# Single edits to a minibinder against CDGSH iron-sulfur domain-containing protein 3

The target was CDGSH iron-sulfur domain-containing protein 3, mitochondrial-like, from Eumetazoa.

Target sequence: MTSLLVKAVRQSRAQLPVIRVVRGFCSPLVAAKAPMQVELKADKKYSWCSCGRSKKQPFCDGSHKGSGMSPHRFRLEEEIPEAFLCCCKQTSTPPFCDGTHATEKVQSAEIGKPL

Starting binder: SPMEAEVAPISRQLFAHYARRVRRLLRRGKREEAERAAAIFRNAMEKRIENFKEYPRLVALFRELIERMEREAAQ

Predicted complex (target, then binder):
């Protein structure tokens, strides 16, 4: 079910010291443990940071390059004066916070590292 | 609880965004897209039900929001 390819990787992980690089390349970093509230204007293009590396959270600053991830680009038809945007990078509804940050798994994570 | 006070308004805002999207898609005759948007929201709330199972008031809210979204998509 899920990543059945993982079982082959699992058996070789102890012998492959680059597992951390692969995980960081494929997994977003937790940039913060709470969403940011921002004003989102109608008909404006935004790029939400998906990788967690941006210094301008919650938005892309180009630091995703080389991470294997791309920002989530979006535009709204109606403004949202105080939108909750995800900064833990674990939301199921990008770019919007869905509450995942409040779970024990995210709250116990290390900022700047993958979950 | 502080957890409920934080998560409930975020969940209600997420519902509002998806409900507006579903209503707009239905007005434009895009039923399949509206159903997909509703499903994305439902799946997010089902994940919340498991993640917050120790918080019965939150679980009740998530179930309510799912039911409301299903009604929106059925219009």
């Amino acid at each position: 079910m899920t990543s059945l390819l993982v079982k082959a990787v699992r058996q070789s992980r102890a012998q492959l010291p680059v597992i951390r690089v692969v995980r960081g390349f494929c997994s977003p970093l937790v940039a913060a443990k709470a969403p940011m509230q921002v004003e989102l204007k109608a008909d404006k293009k935004y790029s939400w940071c998906s990788c967690g590396r941006s210094k301008k959270q919650p938005f892309c600053d180009g630091s995703h390059k080389g991470s294997g991830m791309s920002p989530h680009r979006f535009r709204l038809e109606e403004e949202i004066p105080e939108a909750f945007l995800c900064c833990c990078k674990q939301t199921s509804t990008p770019p919007f916070c869905d509450g995942t940050h409040a779970t024990e798994k995210v709250q116990s994570a290390e900022i700047g590292k993958p979950l | 609880s502080p957890m409920e006070a934080e998560v409930a308004p975020i969940s209600r805002q997420l519902f509002a965004h998806y409900a507006r999207r579903v209503r707009r898609l239905l007005r434009r005759g895009k039923r399949e897209e509206a159903e997909r948007a509703a499903a994305i929201f439902r799946n997010a709330m089902e994940k919340r039900i498991e993640n917050f199972k120790e918080y019965p008031r939150l679980v009740a809210l998530f179930r309510e929001l799912i039911e409301r979204m299903e009604r929106e998509a059925a219009q």

All structures and binding outcomes here were computed, and none were measured.

## Step 1: Gln13→Tyr

Gln13, in binder helix 1, hydrogen-bonded to the backbone of target Glu82 and Phe84 and rested against Ala83 and Phe84. Introducing tyrosine sharply lowered predicted affinity, so the starting binder remained the parent sequence.

Tyr13 touched target Phe96 instead, and binder Lys47 lost its hydrogen bond to target Ser92. The ring probably could not replace an amide that paired with the target's backbone.

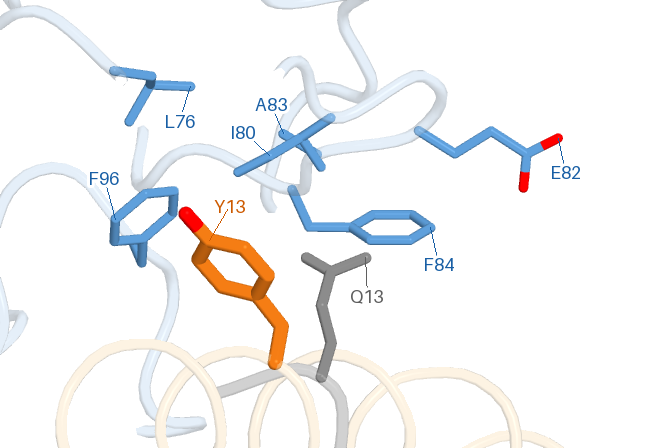
Gln13→Tyr, with the old side chain gray, the new one orange and target residues, including Glu82, Phe84 and Phe96, blue. Dashes in these pictures mark polar contacts in a single prediction; the description keeps to bonds found in a majority of the models.

## Step 2: Ile40→Gln

Ile40, in binder helix 2, only grazed target Ser92 and Thr93. Next to the parent sequence, the glutamine variant was predicted to bind about equally well, and it was not kept.

Gln40 still brushed Thr93, suggesting that this marginal contact did not need a hydrophobic side chain.

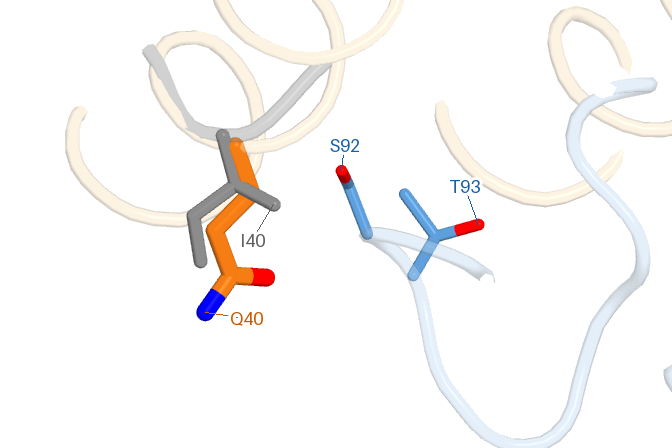
Ile40→Gln beside target Ser92 and Thr93.

## Step 3: Tyr18→His

Tyr18, in binder helix 1, lay against target Thr93. In the histidine variant, the modelled interaction was greatly weakened, and the edit was dropped.

His18 made no lasting target contact, and the bond from binder Lys47 to target Ser92 disappeared. The smaller ring apparently fell short of Thr93.

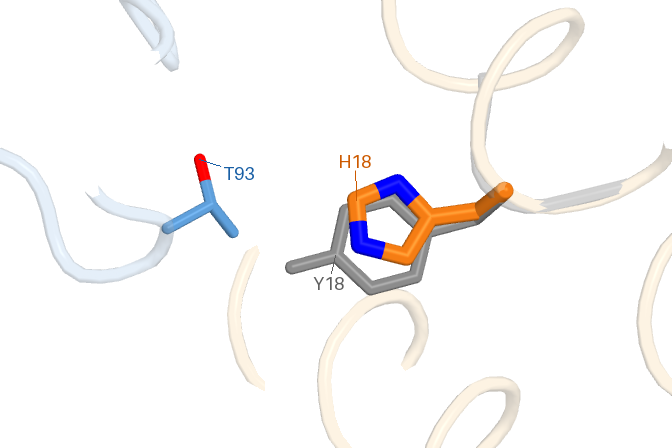
Tyr18→His beside target Thr93.

## Step 4: Glu6→Ser

Glu6, in binder helix 1, leaned on target His101 and hydrogen-bonded to it. The model suggested that serine left affinity far lower than before, so the parent sequence stood.

The binder shifted, with Ser6 now touching target Phe84 and bonding to the backbone of Glu82 and Phe84. Binder Asn51 and Phe52 gained contacts around target Asp98, but binder Met3, Ile10 and Gln13 lost theirs with Ala102, Cys97 and Glu82, respectively. A longer side chain reaching His101 may have kept the helix in register.

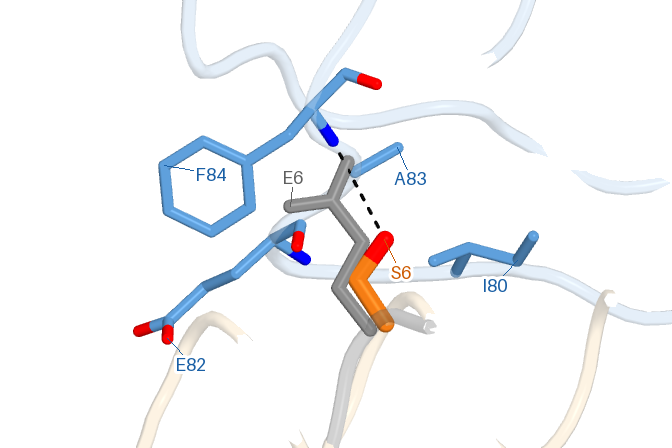
Glu6→Ser near target Glu82 and Phe84, with the old binder overlaid on the new pose.

## Step 5: Ile40→Tyr

Binder Ile40, lightly touching target Ser92 and Thr93, was next made aromatic. With tyrosine present, the binder's predicted hold loosened, and the edit was set aside.

Tyr40 bonded to the Ser92 backbone and pressed against Thr93, but binder Tyr18, Lys47 and Asn51 lost their contacts with target Thr93, Ser92 and Thr103, respectively. Since glutamine was tolerated, the ring's bulk probably displaced useful neighbours.

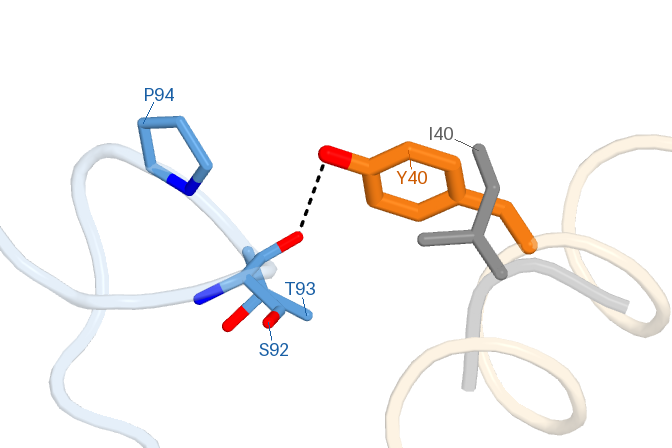
Ile40→Tyr with target Ser92, Thr93 and Pro94.

## Step 6: Tyr18→Ala

This edit removed the binder ring that met target Thr93. It severely weakened computed affinity and was not carried forward.

Ala18 had no stable partner, and binder Gln13, His17 and Lys47 lost contacts with target Phe84, Phe96 and Ser92, although binder Phe52 gained Gly99. Tyrosine seemingly helped seat the surrounding interface.

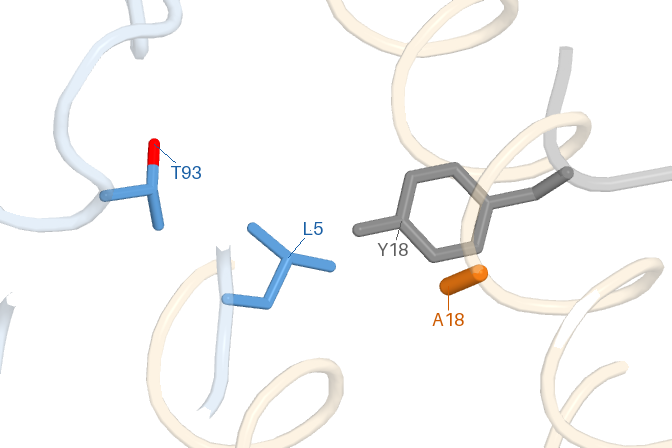
Tyr18→Ala with target Leu5 and Thr93.

## Step 7: Ile10→Met

Ile10, in binder helix 1, nestled against target Phe84 and Cys97. Introducing methionine lowered predicted affinity, so isoleucine stayed.

Met10 kept both partners and added target Pro35 and His101, so the contacts alone did not explain the loss. One possibility is that a flexible chain cost more to fix in place than a compact, branched one.

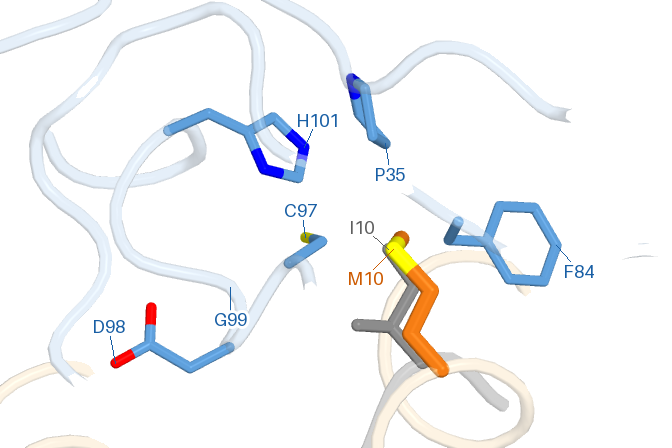
Ile10→Met among target Pro35, Phe84, Cys97 and His101.

## Step 8: Arg42→Ile

Arg42, in binder helix 2, had no persistent target contact. Next to the parent sequence, the isoleucine variant was predicted to bind far better, and it became the new parent sequence.

Ile42 settled against target Arg10, and binder Glu35 picked up Leu5 on the same N-terminal target helix. The edit plausibly removed repulsion between two arginines while offering a nonpolar surface to the aliphatic part of Arg10.

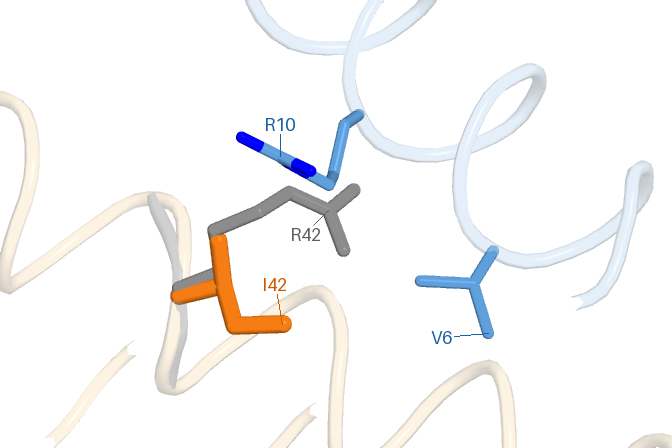
Arg42→Ile near target Val6 and Arg10, with the old binder overlaid on the new pose.

## Step 9: Glu46→Arg

Glu46, in binder helix 2, formed a salt bridge with target Arg10. In the arginine variant, the modelled interaction was roughly preserved, and the parent sequence went unchanged.

Arg46 held no steady contact with the target. The bridge may have been worth little, as is common for ion pairs exposed to water.

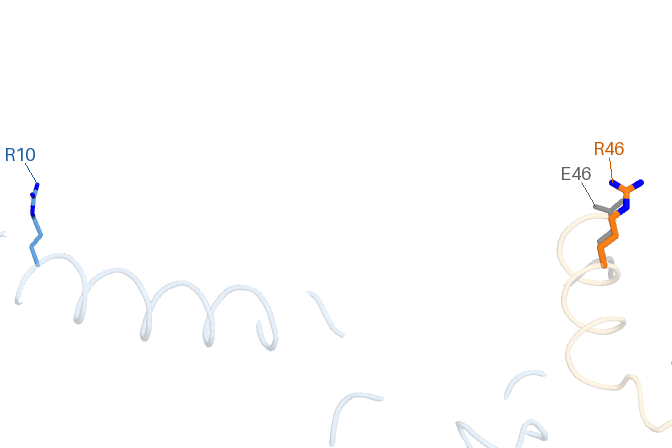
Glu46→Arg beside target Arg10.

## Step 10: Tyr18→Trp

Binder Tyr18, still resting on target Thr93, was given a larger ring. The model put affinity far lower than before, and the edit was discarded.

Trp18 touched both Thr93 and Phe96, while binder His17 gained target Ile80 and binder Gln13 lost target Ala83. These changes hardly accounted for so large a drop. Taken with histidine and alanine, the result suggested a site suited to tyrosine's particular size and shape.

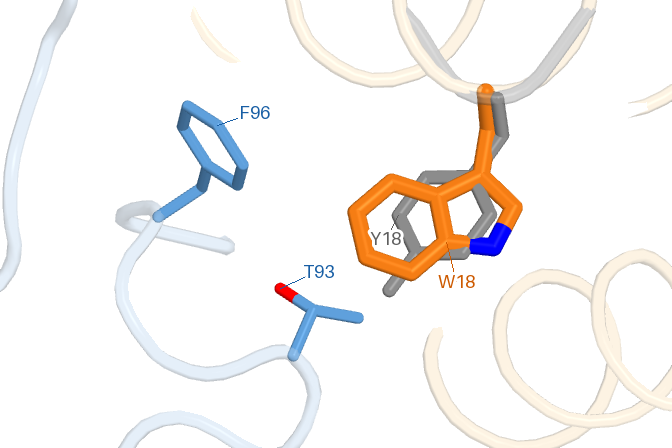
Tyr18→Trp with target Thr93 and Phe96.

## Step 11: Arg48→Asn

Arg48, in binder helix 2, lay across target Asp98 and Gly99, forming a salt bridge with Asp98 and a hydrogen bond with Thr100. With asparagine present, the binder's predicted hold tightened, and the edit joined Ile42 in the parent sequence.

Asn48 bonded to the Asp98 backbone. Neighbouring Lys47 took over the salt bridge and the Thr100 bond and also reached the backbone of target Gln90, though binder Phe52 lost target Thr103. The shorter residue likely made room for the lysine.

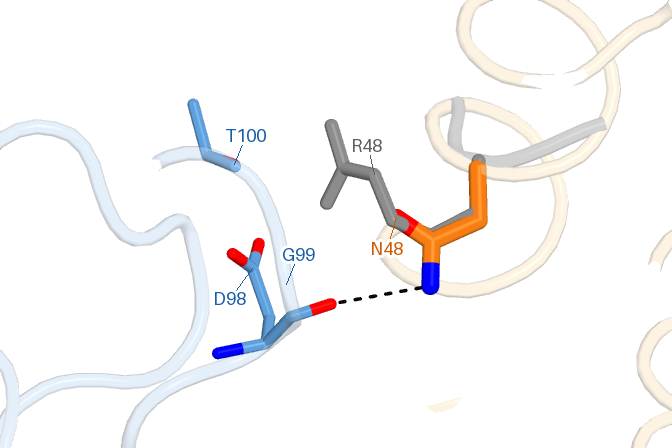
Arg48→Asn with target Asp98, Gly99 and Thr100.

## Step 12: Glu35→Asn

Glu35, in binder helix 2, hydrogen-bonded to target Ser3 and touched Leu5 and Val6. Asparagine left computed affinity essentially as it was and was not adopted.

Asn35 maintained none of those contacts, which implied that they contributed little.

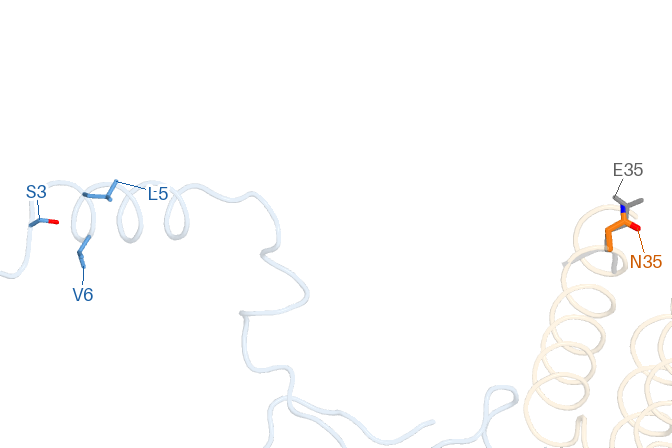
Glu35→Asn with target Ser3, Leu5 and Val6.

## Step 13: Glu70→Asp

Glu70, in binder helix 3, touched target Thr2 and formed a salt bridge with Arg10. Introducing aspartate kept predicted affinity about level, so glutamate stayed.

Asp70 instead met target Leu4 and bonded to its backbone. The target's N-terminus may have been adaptable enough to trade one modest contact for another.

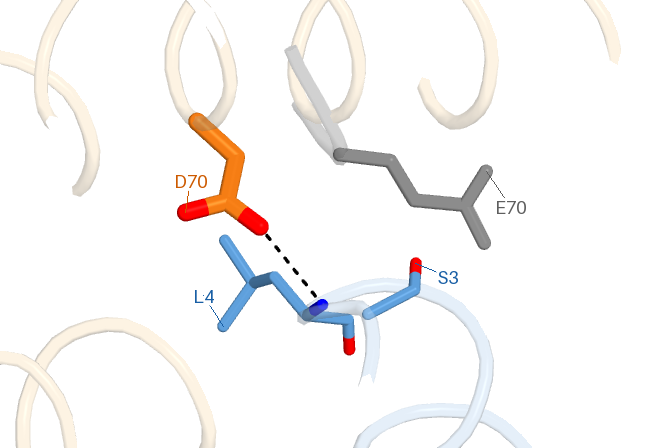
Glu70→Asp near target Ser3 and Leu4, with the old binder overlaid on the new pose.

## Step 14: Glu6→Gln

Binder Glu6, the hydrogen-bonding partner of target His101, was swapped for its neutral amide. This variant was expected to bind about as well as the parent sequence, which was retained.

Gln6 preserved both the bond and the packing with His101. Set beside the serine result, this suggested that reach and hydrogen bonding mattered more than charge.

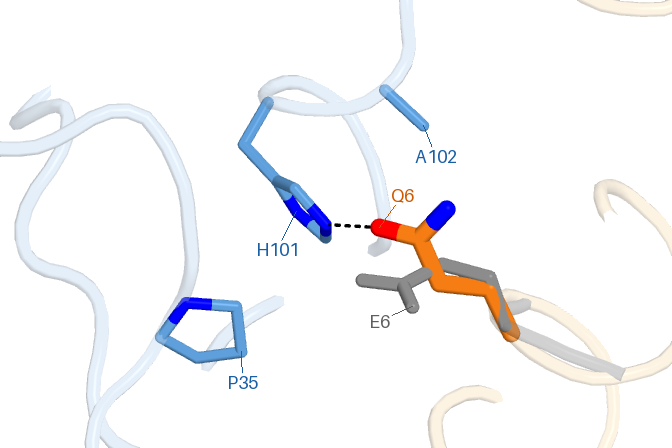
Glu6→Gln with target Pro35, His101 and Ala102.

## Step 15: His17→Trp

His17, in binder helix 1, sat against target Phe96. In the tryptophan variant, the modelled interaction was about as strong, and the edit was not kept.

Trp17 covered target Leu76 and Ile80 as well as Phe96. There was apparently room for the larger ring, but the contacts did not reveal why it brought no gain.

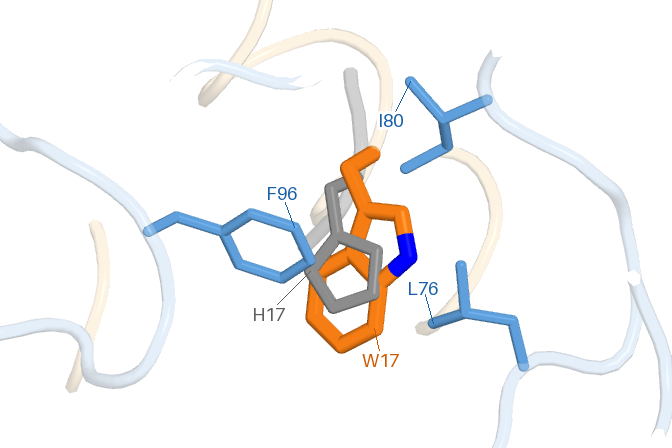
His17→Trp with target Leu76, Ile80 and Phe96.

## Step 16: Pro9→Leu

Pro9, in binder helix 1, made only glancing contact with target Phe84. The model suggested that leucine left affinity about where it was, so the parent sequence stood.

Leu9 packed against Phe84 and binder His17 gained target Ile80, but binder Gln13 lost its backbone hydrogen bonds and its contact with target Ala83. The added packing may have just offset those losses.

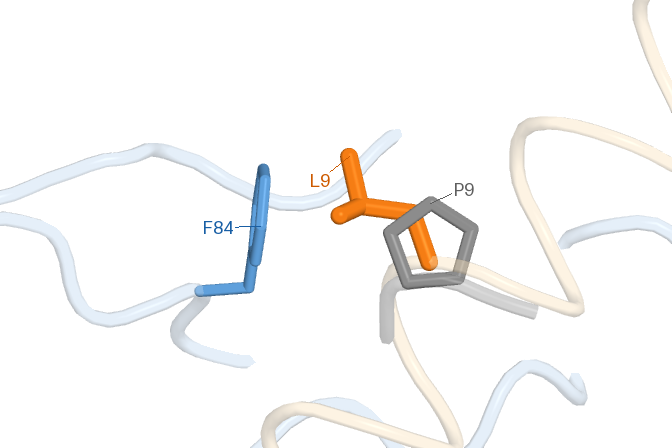
Pro9→Leu beside target Phe84.

## The best design: Arg42→Ile + Arg48→Asn

The top-ranked variant carried Arg42→Ile + Arg48→Asn. It was predicted to bind far better than the starting binder, with a confidently modelled interface.

Final binder: SPMEAEVAPISRQLFAHYARRVRRLLRRGKREEAERAAAIFINAMEKNIENFKEYPRLVALFRELIERMEREAAQ

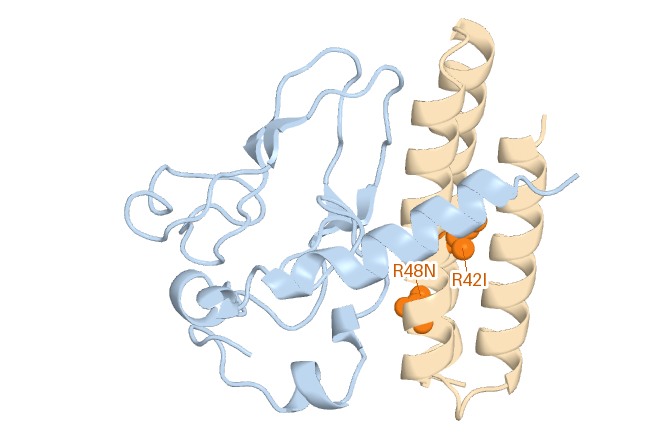
The final complex, with the target pale blue, the binder pale orange and the side chains that differ from the start as orange spheres.

## What this target wants from a binder

On binder helix 1, the predictions favored a long hydrogen-bonding residue at position 6 (Glu or Gln) for target His101, and isoleucine at 10 for Phe84 and Cys97. They also favored glutamine at 13 for the backbone of target Glu82 and Phe84, and tyrosine at 18 for Thr93.

On helix 2, they favored nonpolar isoleucine at 42, facing target Arg10, and short, polar asparagine at 48, with binder Lys47 engaging target Asp98 and Thr100. Binder positions 9, 17, 35, 46 and 70 each tolerated the one substitution tried.

The predictions argued against serine at binder position 6, methionine at 10, tyrosine at 13 or 40, arginine at 42 or 48, and histidine, alanine or tryptophan at 18. Extra contacts alone were a poor guide to predicted affinity, so each edit was best judged together with what its neighbours gained or lost.